Student: The target is the circadian clock protein KaiB from Gemmatimonadota.

Target sequence: MDALHLTLYVAGDTPRSRQAMANLERICVEHFGGRAKCATVDVLLDPEVADTERILTTPTLIRESPTPRRRVTGDLSDAQRVLAALGFSPYPSPQNP

Starting minibinder: MSKELKEIEKFFEELYKEYLELSDEEIEDKVKKFIKSLGGKSSSIRVKAIKYKDILLDKKAKQ

Computed backbone of the complex, before any changes:
């Protein structure tokens, strides 16, 4: 199984950026056993990457691998929403509504 | 070309007049549309608008 690669885009070292990074770490530990490879990119330090990746807001989390690429925006506080947006279904449903 | 930084400042001056009456999602949408309207401008101009939006949302959360 190919490794899970995630990139988190932030704009500077701010409370919102630190919250997003902490939430991502929590999600990776709790749902991926710490096996995800995560990188953080500060668009203030590399503005051209924001254009290349079409970053219109931060925080933005992108699943680079496995393909296809997926993204979610926001502070990442809702792990189930983040996982669903990235194409993972962390919520087993024994009763299908 | 001209005064893109001035346009960002004017946009946020207007947004500050109403931001407490808007949801975070509405604010994000307004700023995304504004950033798209800056197409062709330098990357540093567009990421500055993203930074200003983060500052505004942080202030809103403290209200």
């Amino acid at each position: 199984m190919d490794a899970l690669h995630l990139t988190l885009y932030v704009a500077g070292d701010t409370p919102r950026s630190r919250q997003a990074m902490a939430n991502l770490e929590r999600i990776c530990v709790e749902h991926f056993g710490g096996r995800a490879k995560c990188a953080t990119v500060d668009v203030l330090l590399d503005p051209e990457v924001a254009d290349t990746e079409r970053i219109l807001t931060t925080p933005t989390l992108i699943r680079e691998s496995p393909t296809p690429r997926r993204r979610v925006t926001g502070d990442l506080s809702d792990a189930q929403r983040v996982l669903a947006a990235l194409g993972f279904s962390p919520y087993p449903s024994p009763q299908n509504p | 070309m001209s005064k893109e930084l001035k346009e960002i400042e004017k946009f946020f001056e207007e947004l500050y007049k109403e931001y407490l009456e808007l949801s975070d999602e509405e604010i994000e949408d307004k700023v995304k549309k504004f950033i798209k309207s800056l197409g062709g401008k330098s990357s540093s101009i567009r990421v500055k608008a993203i930074k200003y939006k983060d500052i505004l949302l942080d202030k809103k959360a403290k209200q």

Tutor: Every structure and every effect on binding here is a computational prediction, not a measurement.

Student: What does the binder mutation L57F do?

Tutor: Its predicted effect is negative. L57, on the binder's third helix, rests against target R16, and with phenylalanine there the binder has no reliable placement. A rigid ring may fit beside that arginine less easily than leucine. The starting sequence remains the working design.

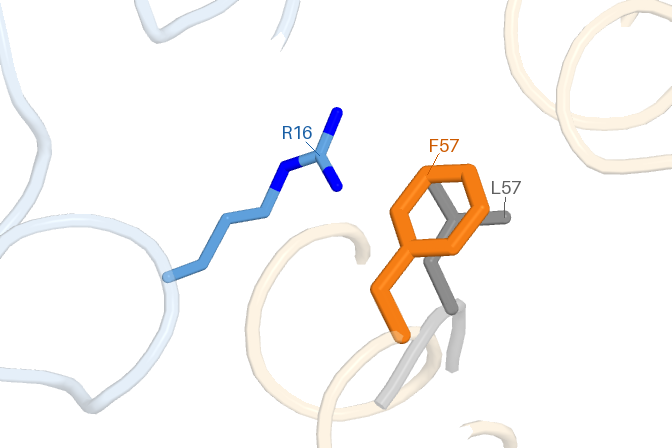
L57F beside target R16, with the old side chain gray, the new one orange and the target blue. Only one of the repeated predictions is pictured each time, with dashes for its possible hydrogen bonds; only those that persist from model to model count as bonds in the text.

Student: What about E28H+K53Q+D58I?

Tutor: The predicted effect is negative. Binder E28, on helix 2, and K53, on helix 3, both hydrogen-bond to target T57. K53 also bonds to the backbone of target T58, while binder D58 grazes target P15. The variant's position is uncertain. Disturbing those bonds may cost more than is gained by removing K53's positive charge near target R16.

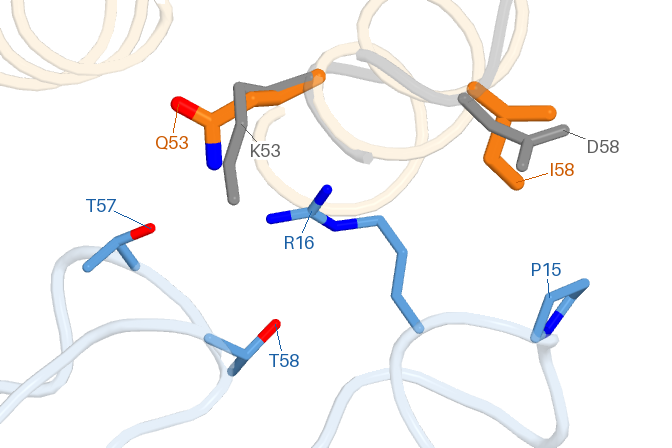
D58I and K53Q overlaid on the earlier pose, with target P15, R16, T57 and T58.

Student: How does E28N+I50Y+K51G fare?

Tutor: The predicted effect is about neutral, so the working design stays. On binder helix 3, I50 originally sits against target L56, T57 and T58, and K51 against target L44. Now N28 and Y50 make no consistent contact, and G51 only brushes target A11 and L44. The binder sits differently, so this step does not show that the old contacts are dispensable in the original arrangement.

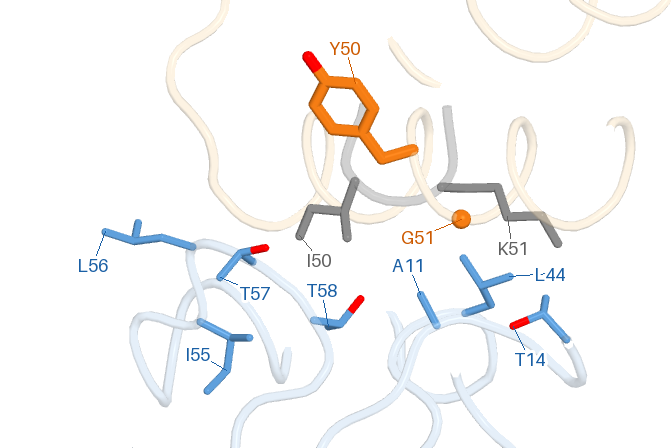
I50Y and K51G with target A11, T14, L44 and I55 through T58.

Student: And S43V+D54W?

Tutor: This pair has a negative predicted effect. On helix 3, binder S43 touches target P47 and E48 and hydrogen-bonds to target D51. Binder D54 forms a salt bridge with target R16 and a hydrogen bond with target T58. No dependable complex emerges, plausibly because valine lacks the hydroxyl and tryptophan replaces a compact negative charge with a bulky ring.

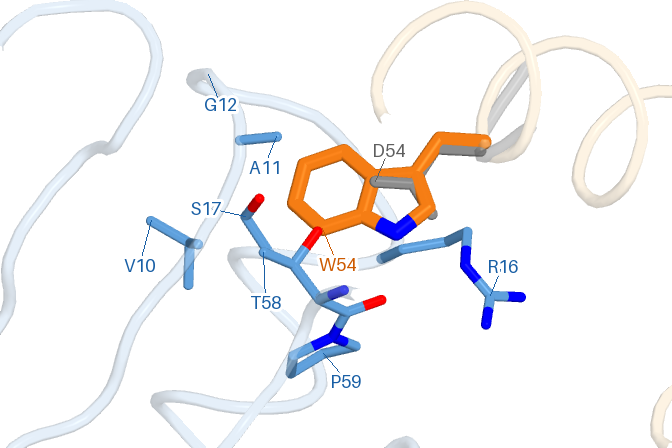
D54W overlaid on the earlier pose, with target residues including A11, R16 and T58.

Student: What happens with I50K+D58E?

Tutor: The prediction is negative, and the binder's placement is unresolved. Lysine would put a charge where isoleucine meets target L56 and the two neighboring threonines, a patch that seems to suit hydrocarbon. That is a reasonable suspect, though the longer acid near target P15 could contribute.

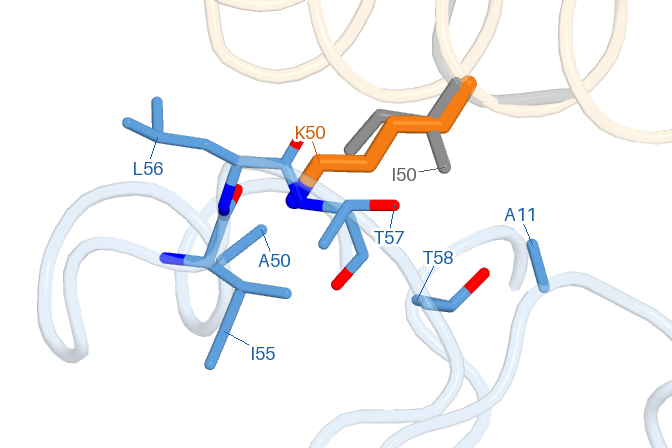
I50K overlaid on the earlier pose, with target A11, A50 and I55 through T58.

Student: What does S43N+I50V give?

Tutor: A negative predicted effect, with no trustworthy new contacts to inspect. Asparagine stays polar but may not reproduce serine's hydrogen bond to target D51. Valine stays hydrophobic but has one carbon fewer to lay against target L56, T57 and T58. Either mutation could be responsible.

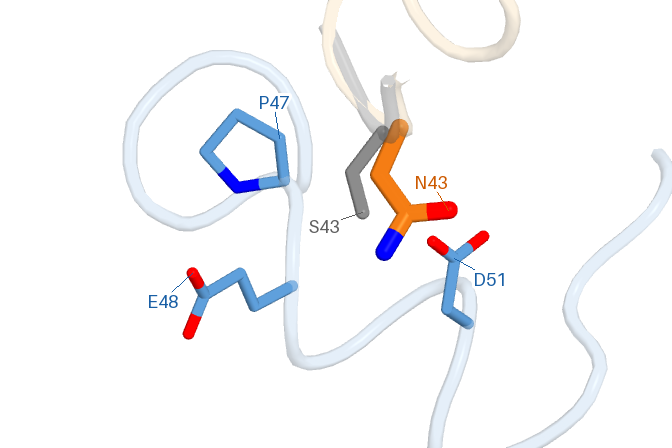
S43N overlaid on the earlier pose, with target P47, E48 and D51.

Student: How about K32A?

Tutor: Its effect is predicted to be negative. K32 reaches from binder helix 2 to lie against target T57, and the alanine variant cannot be placed with confidence. Lysine's long hydrocarbon stem can serve as a packing surface, and alanine is probably too short to replace it.

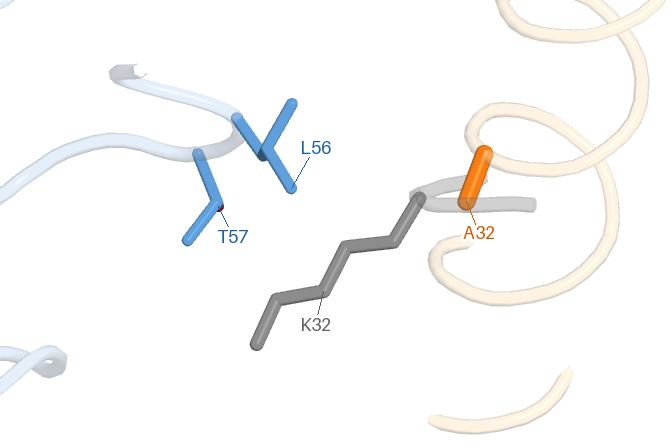
K32A with target L56 and T57.

Student: What does L57V do?

Tutor: It has a negative predicted effect and leaves the docking uncertain. Valine is shorter than leucine and less comfortable in a helix. Since phenylalanine also fares worse, the contact with target R16 seems to depend on leucine's shape as well as its hydrophobicity.

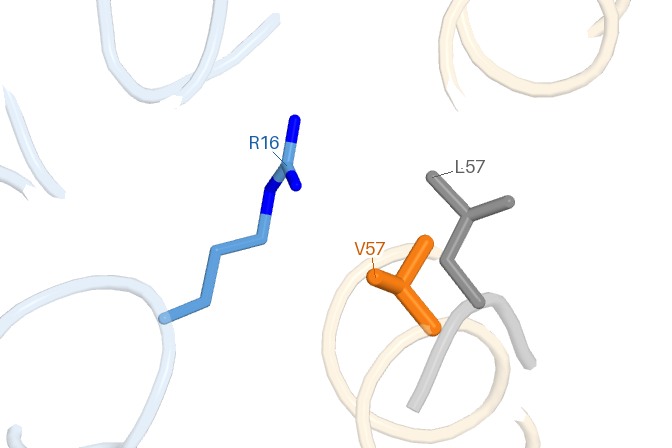
L57V beside target R16.

Student: And K53R?

Tutor: The predicted effect is negative, with no convincing bound arrangement. Binder K53 bonds to target T57 and the T58 backbone despite lying near the positive target R16. Arginine keeps that like charge and brings a broader end group, which may be harder to accommodate.

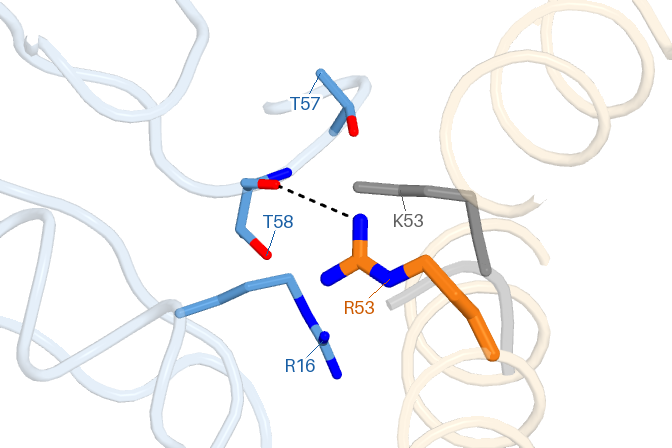
K53R with target R16, T57 and T58.

Student: What comes of E28H+I50V+L57Y?

Tutor: This step is predicted to be negative. It alters the binder's hydrogen bond to target T57, its packing along target L56 through T58 and its contact with target R16 all at once. The new geometry is unclear. E28H and I50V have each appeared in another unfavorable combination, but neither has been isolated.

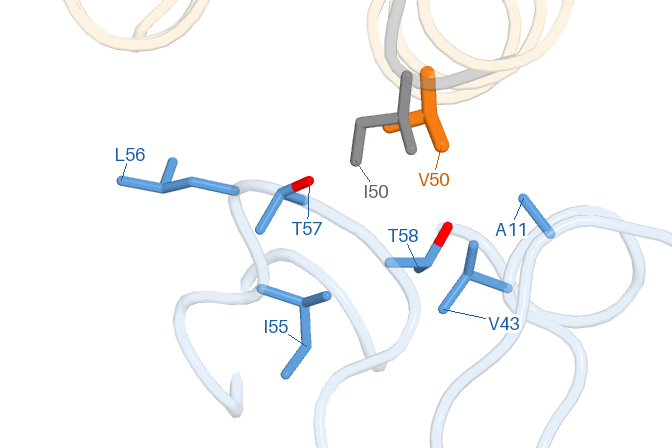
I50V overlaid on the earlier pose, with target A11, V43 and I55 through T58.

Student: What about E28D+K32R+K36Y?

Tutor: The computed effect is negative. All three lie on binder helix 2, where E28 and K32 meet target T57 and K36 skims target L56. A shorter acid might miss its hydrogen bond, and the larger groups might crowd the target loop, but without a reliable complex those are guesses.

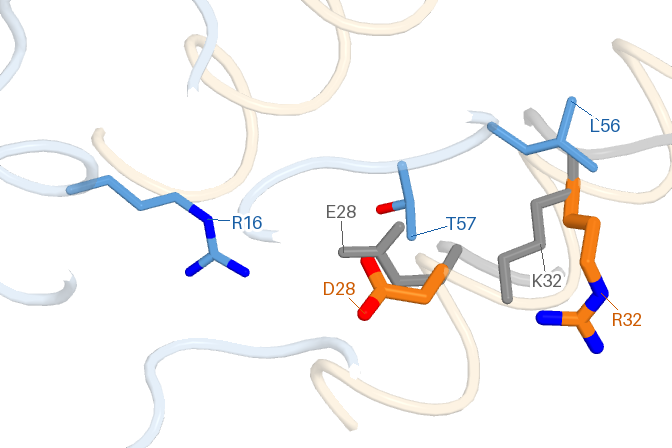
E28D and K32R with target R16, L56 and T57.

Student: How does V47A fare?

Tutor: The predicted effect is positive, and V47A enters the working design. On binder helix 3, valine touches target V43, L44 and P47, while alanine keeps only V43 and L44. The contacts alone do not explain the gain. Alanine favors helices, and its small size may let this one settle more comfortably against the target.

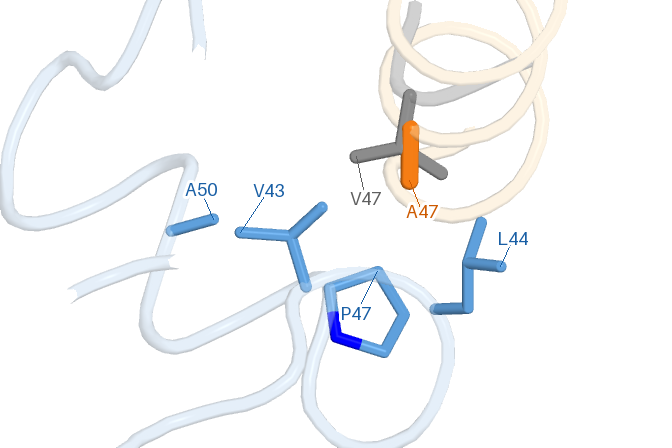
V47A with target V43, L44, P47 and A50.

Student: What does I55K do in that binder?

Tutor: Its predicted effect is strongly negative. Binder I55, on helix 3, has no persistent contact with the target, yet the lysine variant lacks a reliable placement. No lost contact accounts for that. Perhaps isoleucine supports the binder's own fold.

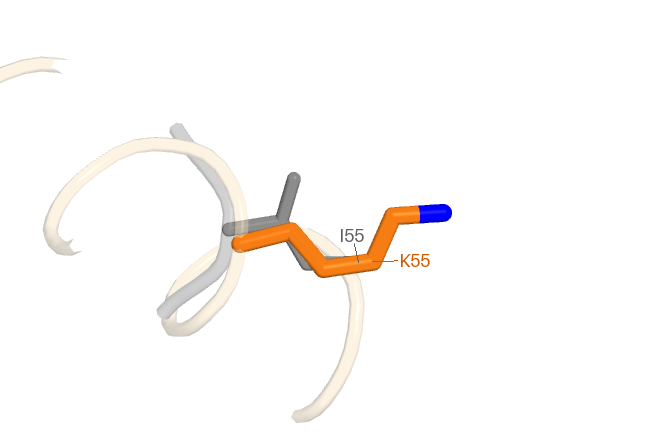
Binder mutation I55K, with no target residue close enough to draw.

Student: And A47K?

Tutor: That has a large negative predicted effect, so alanine stays. Its methyl group lies against the hydrophobic target V43 and L44, whereas lysine leaves the complex ill defined. With alanine ahead of both valine and lysine, this spot appears to suit a small, uncharged side chain.

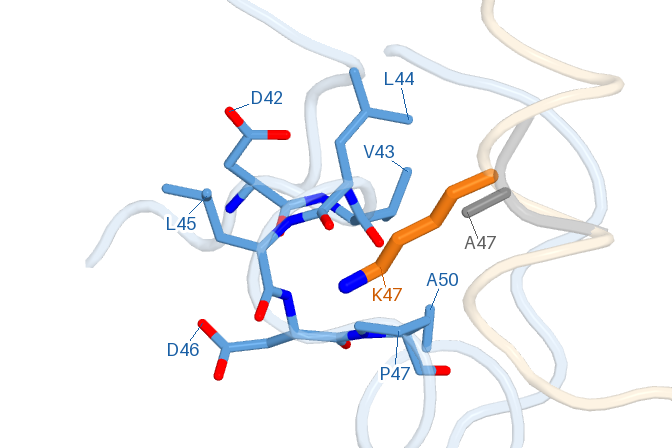
A47K overlaid on the earlier pose, with target D42 through P47 and A50.

Student: What happens with I35V+K51Y?

Tutor: The predicted effect is strongly positive, and both mutations are carried forward. On binder helix 2, V35 keeps isoleucine's contact with target L56. On helix 3, Y51 retains lysine's contact with target L44 and extends across target A11, G12 and T14. Binder D58 also gains contact with target R16. A flat ring can lie well against the exposed backbone around a glycine, so tyrosine offers a plausible explanation, but this step cannot separate the two mutations.

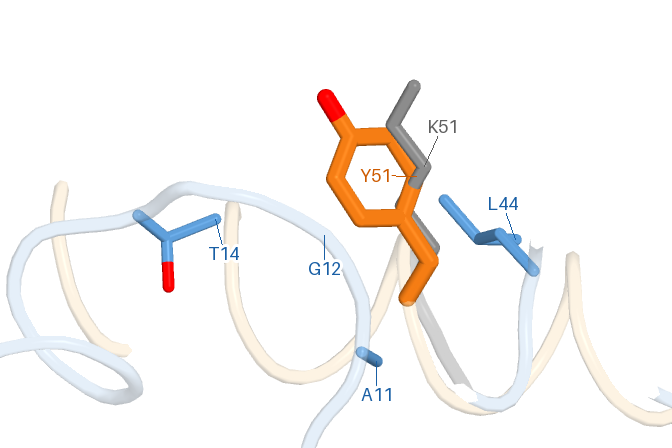
K51Y with target A11, G12, T14 and L44.

Student: What about E21K+K30I+S42P?

Tutor: The prediction is positive, and all three join the working design. They sit on binder helix 1, helix 2 and a loop, respectively, and none consistently touches the target before or after. The contacts therefore give no explanation. Proline might stiffen the loop leading into helix 3, or the others might affect the fold.

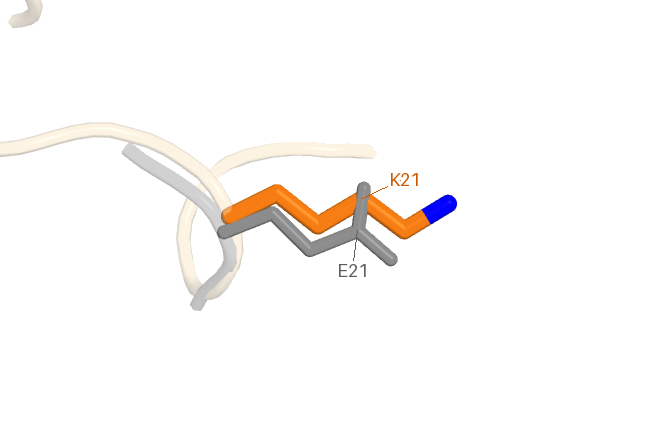
E21K, with no target residue close enough to draw.

Student: How does K36R+K53R+D58E turn out?

Tutor: Its predicted effect is strongly negative. Binder K36 by now rests against target L56, which R36 only brushes. R53 keeps the hydrogen bonds to target T57 and the T58 backbone and adds packing against T57, but remains near the positive target R16. E58 keeps contact with target P15 but loses R16, as does binder L57. Poorer packing around that arginine may be the cost, and K53R was already unfavorable alone, though the blame could be shared.

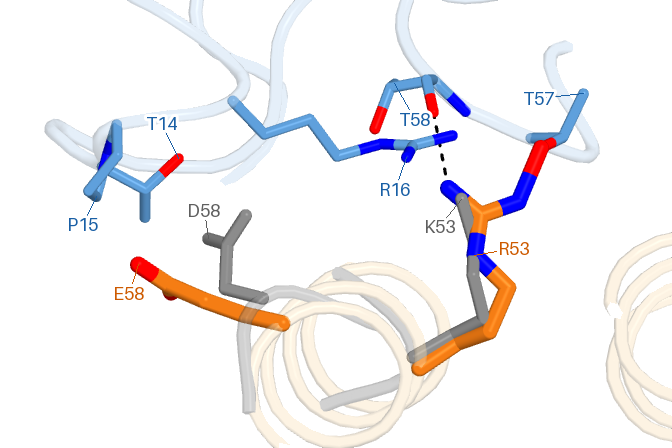
K53R and D58E with target T14, P15, R16, T57 and T58.

Student: What does D54N+I55T+D58S do?

Tutor: The computed effect is large and negative, so the working design is unchanged. Binder N54 hydrogen-bonds to target R16 and T58, but as a neutral residue it cannot keep the salt bridge. T55 loses the faint contact that binder I55 now has with target T14, and S58 only grazes target P15 and R16, where D58 packed. Binder K32 also loses target T57. Removing two negative charges beside the arginine probably matters, although I55T changes a position that has already proved sensitive.

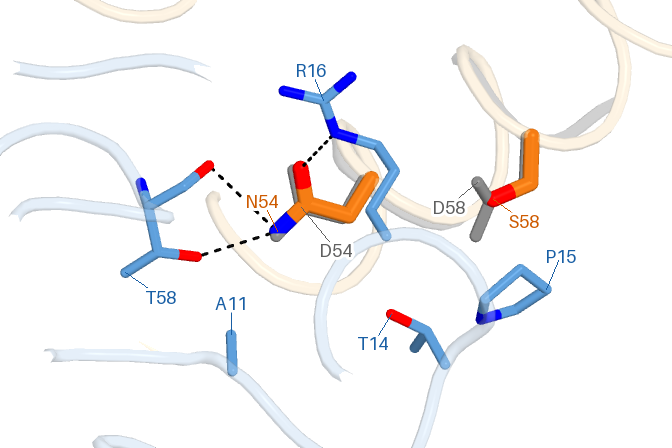
D54N and D58S with target A11, T14, P15, R16 and T58.

Student: Which design is best overall?

Tutor: The one carrying V47A, I35V+K51Y and E21K+K30I+S42P. It is predicted to be far better than the start, and its interface is modelled with confidence.

Final sequence: MSKELKEIEKFFEELYKEYLKLSDEEIEDIVKKFVKSLGGKPSSIRAKAIYYKDILLDKKAKQ

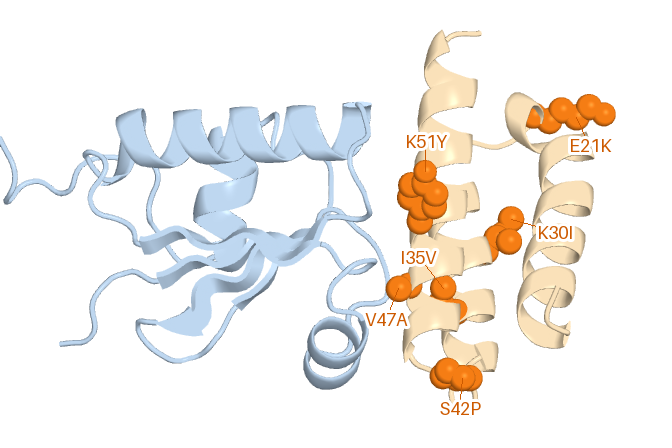
The final complex, with the target pale blue, the binder pale orange and side chains that differ from the start as orange spheres.

Student: So what does this target want from a binder?

Tutor: The predictions favor an interface carried mainly by binder helix 3. It has a small alanine at 47 against target V43 and L44, and a hydrophobic isoleucine at 50 against target L56 through T58. An aromatic tyrosine at 51, favored together with V35, spans target L44 and the loop from A11 to T14.

Around target R16, they favor aspartates at binder 54 and 58 and leucine at 57, with lysine at 53 bonding to target T57 and T58. Near the helix's other end, the binder's small S43 and S44 meet target P47, and its positive R46 pairs with target D51. From helix 2, E28 hydrogen-bonds to target T57, while K32, V35 and K36 offer hydrocarbon surface to target L56.

In the binder, the predictions argue against lysine at 47 or 55, alanine at 32, arginine at 53, and phenylalanine or valine at 57. Less directly, combined mutations warn against shortening or charging I50 and against removing the acids beside target R16.